# Fitting a nanobody to a jacalin-type lectin domain

How does a binder cover a surface that is both oily and charged? The target, a jacalin-type lectin domain-containing protein from Oscillatoriophycideae, presents strands where aromatic and aliphatic side chains lie beside glutamates. Nonpolar groups gain from being buried, while charges pay for the water they lose.

All structures and outcomes here are computed, so read every effect on binding as a prediction, not a measurement.

Target sequence: MAIIKDSAGKQIQYVHGGLNPDGSQWCGEGFRAHKSWGGTYTIEFNRKFLKEPALMCTIYGDEEQTCQMSIAVVELFSFHFVCITSLPDIPCDCGFTFIAFGEI

Starting nanobody: QVQLQESGGGLVQAGGSLRLSCAASGFTSSYNDNGWYRQAPGKEREFVAWIFDSGFIQYADSVKGRFTISRDNAKNTVYLQMNSLKPEDTAVYYCARNDIMDDYPEKYWGQGTQVTVSS

Folding the sequences together gives this model.
């Protein structure tokens, strides 16, 4: 997690991370995460943003099916987000990385 | 004091239907993330259905097409309509709700309602 100032003097927080398919984190700081059930992950920011942050997520894995996986953010708040990883027809566990940033 | 109270369980023949209700009280957050789990004897509690605050709905594969979750925000109540019931659906059904008023999601559980499906 990092905090910087923009050209207007606003404080911007960056939170990044990587999650394994089981919901354990392998990189990043400033958040806690867990797998709620198959393919559904909750990420809680240690420090809230003022509003919903900008968020980018991408599937990350080293198995053949990774190229068929997708990720969707189904909740996004100043304090957490929830995402679902899935094969075309069914939620399925997969690793992913994310970057969240916004004013604090 | 937060409380979740399930109702609507009972004994039903295979192929029948039941409707479970879960009334919530004492929750002060506008965040409304609710659903159902079930636990059969000797098994772990398993996910059944969830309705997120956004309105997005997710079902376990074993119930998809047979169960329907819905929510009435005015009554602060979540419903599970269970159709085409099978003996394998026999379990104690638990209502669950996440609370995030303190920036930490904590899952709250009801006491459970027994559903028994006879063959």
């Amino acid at each position: 997690m990092a905090i910087i100032k923009d050209s207007a003097g606003k404080q911007i927080q960056y939170v990044h991370g990587g999650l394994n398919p089981d919901g354990s984190q392998w990189c990043g700081e400033g958040f806690r995460a867990h797998k709620s059930w198959g393919g559904t992950y909750t990420i809680e920011f240690n420090r809230k943003f003022l509003k919903e942050p900008a968020l980018m997520c991408t599937i990350y894995g080293d198995e053949e099916q990774t190229c068929q996986m997708s990720i969707a953010v189904v909740e996004l708040f100043s304090f957490h987000f929830v995402c679902i990883t899935s094969l075309p027809d069914i939620p399925c566990d997969c690793g992913f990385t994310f970057i969240a940033f916004g004013e604090i | 004091q937060v409380q979740l109270q399930e109702s609507g369980g009972g004994l039903v023949q295979a192929g029948g239907s039941l409707r479970l209700s879960c009334a919530a009280s004492g929750f002060t957050s506008s965040y409304n993330d609710n659903g159902w789990y079930r636990q059969a004897p000797g098994k772990e509690r398993e996910f059944v259905a969830w309705i997120f605050d956004s309105g997005f709905i997710q079902y376990a594969d074993s119930v998809k097409g047979r169960f329907t979750i819905s929510r009435d925000n005015a009554k602060n109540t979540v419903y599970l309509q269970m159709n085409s019931l099978k003996p394998e659906d026999t379990a104690v059904y638990y209502c669950a709700r996440n609370d995030i008023m303190d920036d930490y999601p904590e899952k709250y559980w009801g006491q459970g309602t027994q559903v028994t499906v006879s063959s």

Numbering runs sequentially along each chain, without an antibody scheme. The nanobody's binding loops are CDR1, CDR2 and CDR3. Each design is built from, and compared with, the best so far, called the parent.

## 1. Position 53

The edit is aspartate 53 to alanine, in CDR2. Asp53 rests against target Phe77 and makes a backbone hydrogen bond to target Glu75, with the two acids close together.

Carrying this edit, the binder is predicted to attach far more firmly. Ala53 keeps both contacts, so relief of charge repulsion is the likely reason. This design becomes the parent.

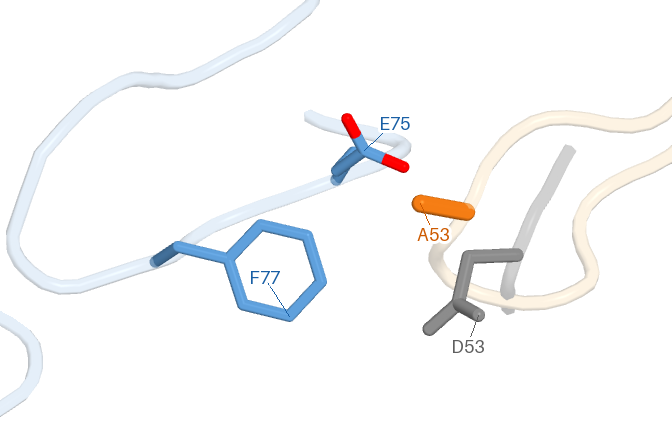
Aspartate 53 to alanine, with the old side chain gray, the new one orange, and target Glu75 and Phe77 blue. These views use one predicted model apiece and draw its polar contacts as dashes; the description keeps to bonds found in a majority of the models.

## 2. Positions 50, 53, 56 and 58

CDR2 takes tryptophan 50 to tyrosine, alanine 53 to aspartate, phenylalanine 56 to alanine and glutamine 58 to methionine. Trp50 and Gln58 meet target Trp37, Ala53 adjoins target Glu75, and Phe56 covers target Val74 and Ile84.

The combination is a large predicted loss for binding. No reliable pose emerges. Renewed repulsion and reduced nonpolar cover are plausible causes, but cannot be separated.

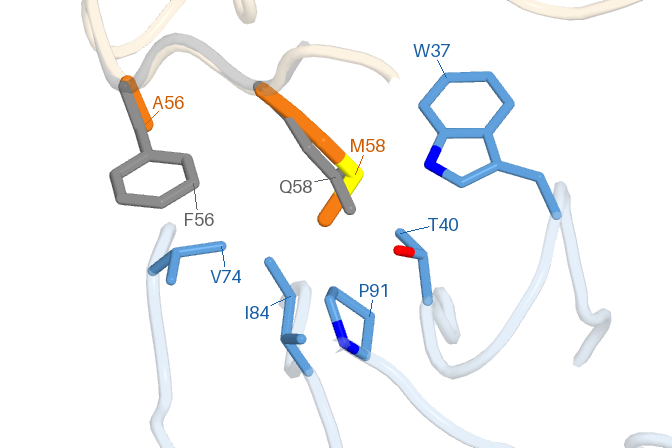
Glutamine 58 to methionine and phenylalanine 56 to alanine, overlaid on the parent's pose, with target Trp37, Thr40, Val74 and Ile84.

## 3. Positions 29, 33, 53 and 102

Serine 29 to phenylalanine joins aspartate 33 to serine, alanine 53 to serine and aspartate 102 to serine. Asp33 and Ala53 lie by target Glu75; the others have no lasting contact.

After these edits, the binder shows a large loss in computed affinity. Ser33 hydrogen-bonds to target Glu75, but the binder shifts and Ser54 loses its hold on that glutamate. The contacts do not reveal which edit is responsible.

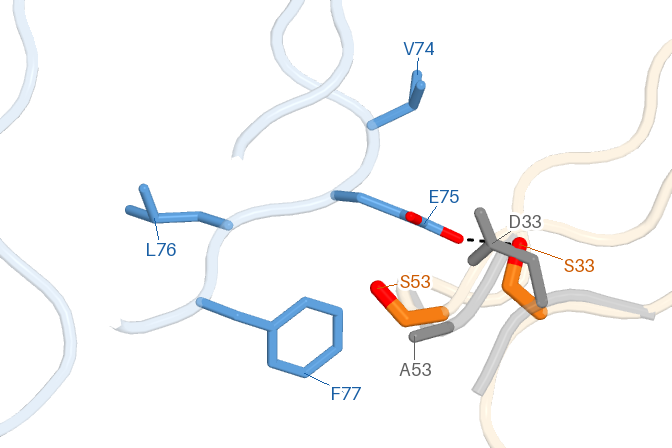
Alanine 53 to serine and aspartate 33 to serine, beside target Val74, Glu75, Leu76 and Phe77.

## 4. Positions 53 and 103

This design pairs alanine 53 to serine with aspartate 103 to serine. Ala53 touches target Glu75 and Phe77, while Asp103, in CDR3, has no stable partner in the parent.

The prediction classes the pair as affinity-enhancing. Ser53 keeps alanine's contacts and Ser103 makes none, but neighboring Tyr104 now meets target His34 and hydrogen-bonds to target Thr42. CDR3 may be settling more closely. Both edits carry forward.

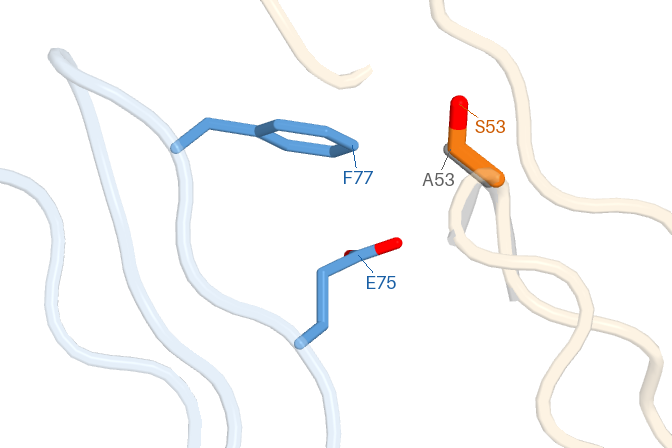
Alanine 53 to serine, beside target Glu75 and Phe77.

## 5. Positions 31, 54, 58 and 100

The edits are tyrosine 31 to asparagine, serine 54 to tyrosine, glutamine 58 to aspartate and isoleucine 100 to glutamine. Tyr31 in CDR1 and Ile100 in CDR3 cover target Phe77 and Phe79. Ser54 hydrogen-bonds to target Val74 and Glu75, and Gln58 to target Trp37 and Thr40.

Carrying these edits, the binder is expected to attach far less firmly. Its placement is uncertain. Polar amides probably cover the phenylalanines poorly, and tyrosine may crowd serine's place.

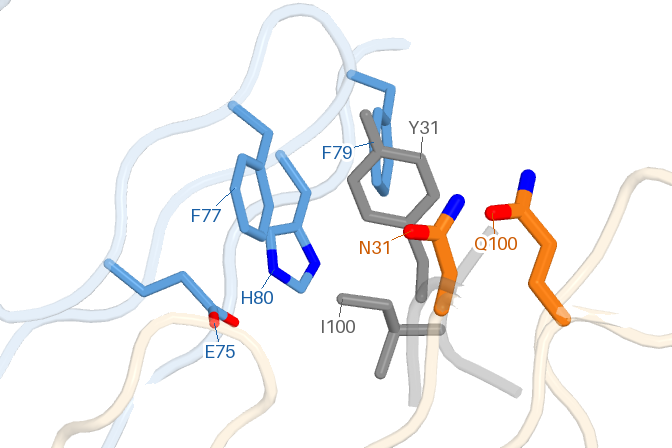
Isoleucine 100 to glutamine and tyrosine 31 to asparagine, overlaid on the parent's pose, with target Glu75, Phe77, Phe79 and His80.

## 6. Position 53

Serine 53 to alanine changes a residue that touches target Glu75 and Phe77.

The edit is predicted to be roughly binding-neutral. Both contacts persist, so the hydroxyl seems dispensable, which points to aspartate 103 to serine as the useful edit in design 4. The parent keeps Ser53.

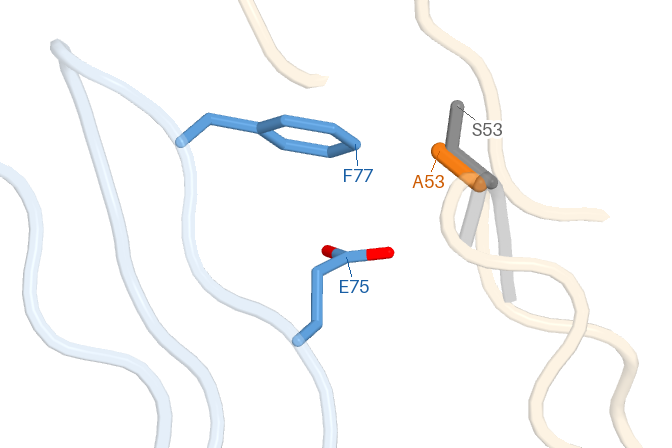
Serine 53 to alanine, beside target Glu75 and Phe77.

## 7. Positions 50 and 105

Tryptophan 50 to asparagine accompanies proline 105 to histidine. Trp50 lies against target Trp37, and Pro105, in CDR3, against target His34.

After these edits, modelled affinity falls far below the parent's. Asn50 still reaches target Trp37 and His105 hydrogen-bonds to target Glu44, but Tyr104 loses target His34 and Thr42. The new bond apparently cannot repay a missing indole ring and a disturbed CDR3.

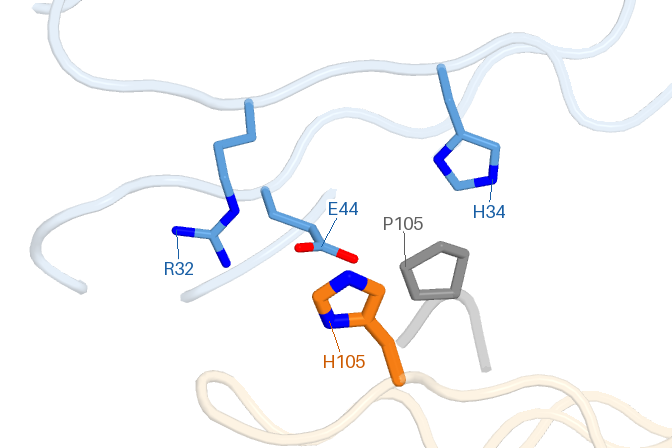
Proline 105 to histidine, near target Arg32, His34 and Glu44.

## 8. Positions 53 and 104

The edits are serine 53 to glycine and tyrosine 104 to methionine. Ser53 touches target Glu75 and Phe77, while Tyr104 lies across target His34, Thr42 and Glu44.

This pair is computed to be affinity-reducing. Gly53 keeps the backbone bond but loses target Phe77, and Met104 finds no stable contact. Lost packing at either position could explain the result.

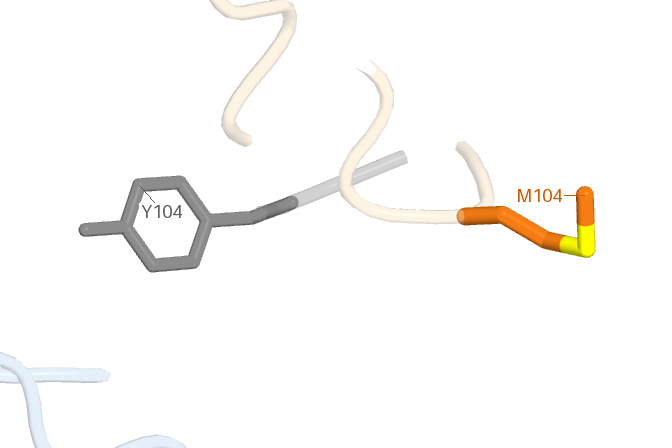
Tyrosine 104 to methionine, with no target residue near enough to draw.

## 9. Positions 31 and 52

Tyrosine 31 to serine comes with phenylalanine 52 to glutamate. Tyr31 covers target Phe77 and Phe79; Phe52, in CDR2, covers target Trp37 and Val82.

With these edits, the binder is predicted to hold far less firmly. It has no dependable pose. Removing two rings probably sacrifices nonpolar burial, and glutamate would bring another acid toward target Glu75.

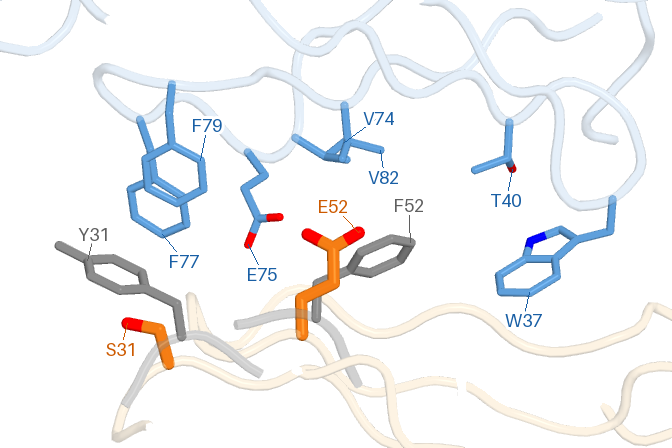
Phenylalanine 52 to glutamate and tyrosine 31 to serine, overlaid on the parent's pose, with target Trp37, Glu75, Phe77, Phe79 and Val82.

## 10. Position 100

Isoleucine 100 to arginine replaces a side chain nestled against target Phe77, Phe79 and His80.

The edit is a predicted loss for binding. Arg100 forms a salt bridge with target Glu44 but retains only Phe79 of its former partners. Tyr104 also loses target His34 and its hydrogen bond to target Thr42. In this loop, the salt bridge seems worth less than the contacts it displaces.

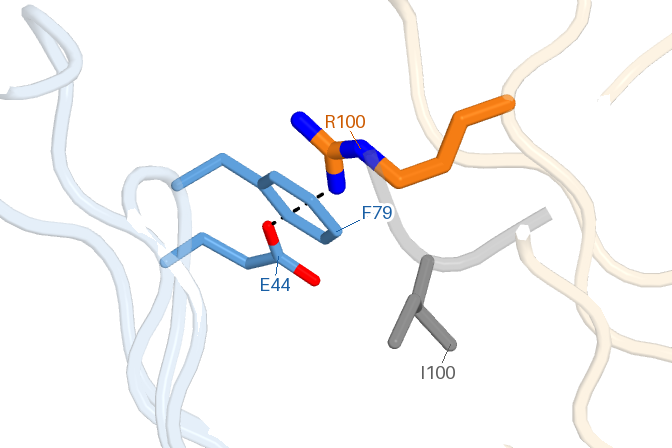
Isoleucine 100 to arginine, near target Glu44 and Phe79.

## 11. Positions 33 and 58

The edits are aspartate 33 to arginine and glutamine 58 to tryptophan. Asp33, in CDR1, sits near target Glu75, and Gln58 hydrogen-bonds to target Trp37 and Thr40.

After these edits, the binder shows a large loss in expected affinity. No trustworthy pose is found. Arginine should complement the glutamate's charge, so suspicion falls on added bulk at either position and the loss of glutamine's bonds.

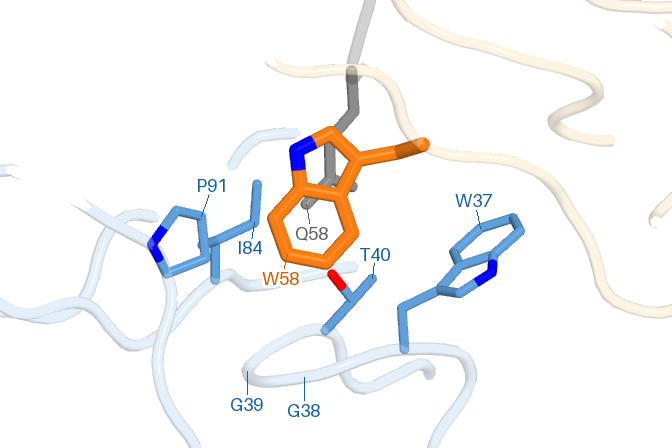
Glutamine 58 to tryptophan, near target Trp37, Thr40, Ile84 and Pro91.

## 12. Positions 31 and 104

This design combines tyrosine 31 to serine and tyrosine 104 to lysine. The first ring meets target Phe77 and Phe79, the second target His34, Thr42 and Glu44.

The prediction is strongly affinity-reducing. Ser31 reaches only target Phe77, Lys104 has no lasting partner, and Ser53 and Ser54 lose their backbone bonds to target Glu75. The rings may help seat the wider interface.

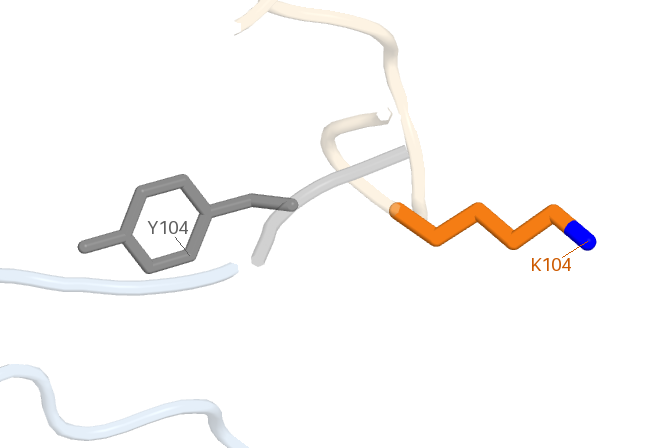
Tyrosine 104 to lysine, with no target residue near enough to draw.

## 13. Positions 33, 53, 100 and 105

The edits are aspartate 33 to serine, serine 53 to alanine, isoleucine 100 to arginine and proline 105 to asparagine. Asp33 and Ser53 lie by target Glu75, Ile100 meets target Phe77, Phe79 and His80, and Pro105 touches target His34.

Carrying these edits, the binder is predicted to attach more firmly. Arg100 forms its salt bridge with target Glu44, while Asn105 makes a backbone hydrogen bond to that glutamate and also bonds to target His80. Ser33 has no stable contact, and Tyr31 gains a hydrogen bond to target Glu75.

Arginine alone was unfavorable, so its company probably matters: one less acid near target Glu75, a polar network around target Glu44, or both. All four edits carry forward.

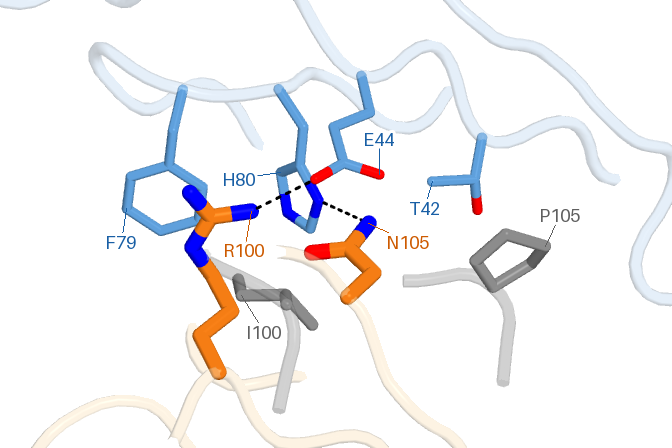
Isoleucine 100 to arginine and proline 105 to asparagine, near target Thr42, Glu44, Phe79 and His80.

## 14. Positions 54, 56, 100 and 104

Serine 54 to glycine joins phenylalanine 56 to glutamate, arginine 100 to lysine and tyrosine 104 to tryptophan. Ser54 and Phe56 meet target Val74, Arg100 pairs with target Glu44, and Tyr104 now only grazes target Arg32 and Glu44.

The set is a large computed loss for binding. The binder shifts, Lys100 pairs with target Glu52 instead, and Trp104 makes no lasting contact. Glu56 lies against target Val74 and Ile84, probably a costly place for a charge.

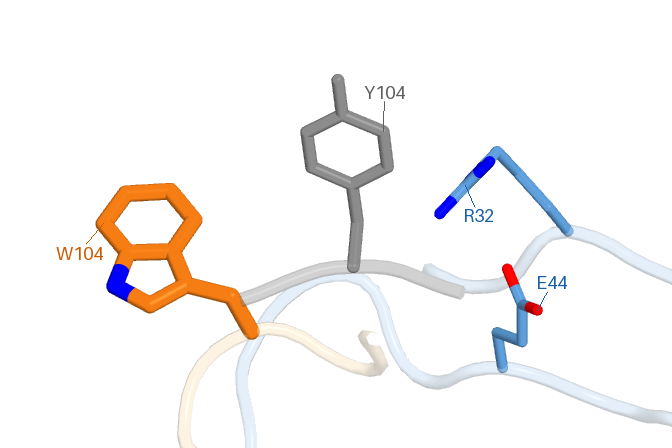
Tyrosine 104 to tryptophan, with target Arg32 and Glu44.

## 15. Positions 31, 50, 52 and 100

The edits are tyrosine 31 to isoleucine, tryptophan 50 to isoleucine, phenylalanine 52 to glutamate and arginine 100 to valine. Tyr31 and Arg100 share target Phe79, while Trp50 and Phe52 share target Trp37.

After these edits, predicted affinity drops far below the parent's. The binder cannot be placed reliably, plausibly because three aromatic side chains and a salt bridge disappear together.

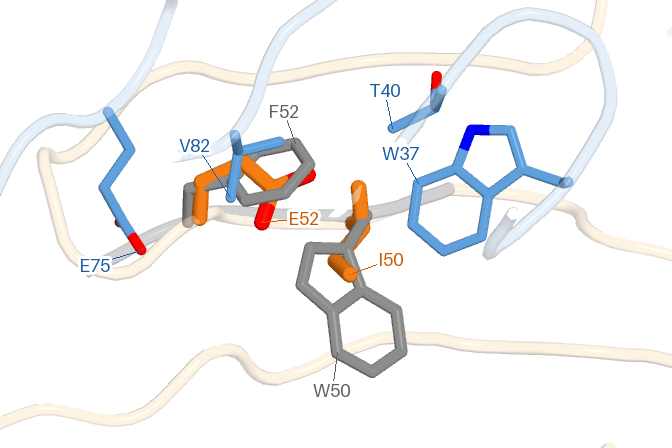
Phenylalanine 52 to glutamate and tryptophan 50 to isoleucine, overlaid on the parent's pose, with target Trp37, Thr40, Glu75 and Val82.

## 16. Positions 56 and 105

Phenylalanine 56 to methionine accompanies asparagine 105 to lysine. Phe56 covers target Val74 and Ile84, and Asn105 bonds to target Glu44 and His80.

The pair is modelled as strongly affinity-reducing. Met56 keeps both partners, but Lys105 holds neither. The binder shifts, and Tyr31 loses target Phe79, His80 and its bond to target Glu75. Losing asparagine's bonds is a likely cause, though methionine may contribute.

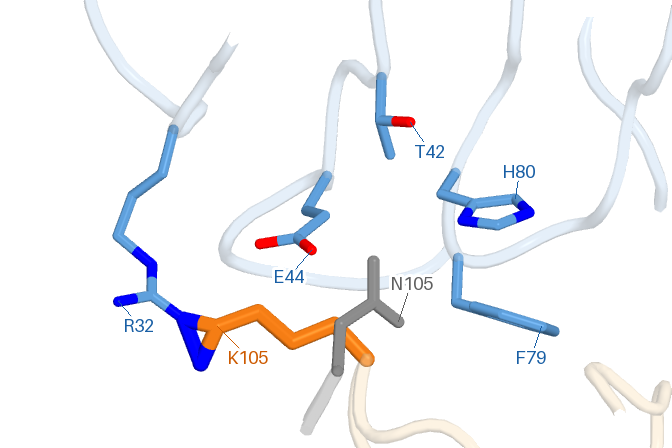
Asparagine 105 to lysine, with target Arg32, Thr42, Glu44, Phe79 and His80.

## What this target wants

Design 13 is the best overall, with predicted binding far above the start. It differs by Ser33, Ala53, Arg100, Ser103 and Asn105.

Final sequence: QVQLQESGGGLVQAGGSLRLSCAASGFTSSYNSNGWYRQAPGKEREFVAWIFASGFIQYADSVKGRFTISRDNAKNTVYLQMNSLKPEDTAVYYCARNDRMDSYNEKYWGQGTQVTVSS

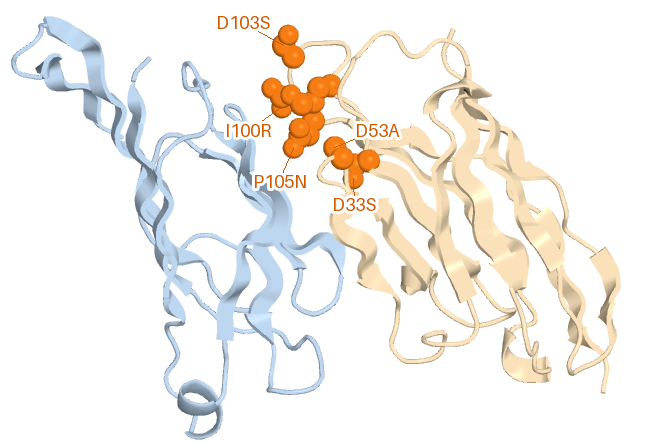
The final complex, with the target pale blue, the binder pale orange, and side chains that differ from the start as orange spheres.

The predictions favor aromatic cover for the nonpolar patches: Tyr31 over target Phe77 and Phe79, Trp50 and Phe52 against target Trp37, and Phe56 over target Val74 and Ile84. Ser54 and Gln58 add hydrogen bonds. These positions change only in combinations, so their individual worth is inferred.

Near target Glu75, the predictions favor small neutral residues, most clearly alanine or serine at binder position 53. Serine also appears preferable to aspartate at 103. At target Glu44, Arg100 is favored only as part of a set that includes Asn105 and Ser33.

They argue against crowding target Glu75 with acids, replacing interface rings with small or charged side chains, and trading established packing for a lone salt bridge.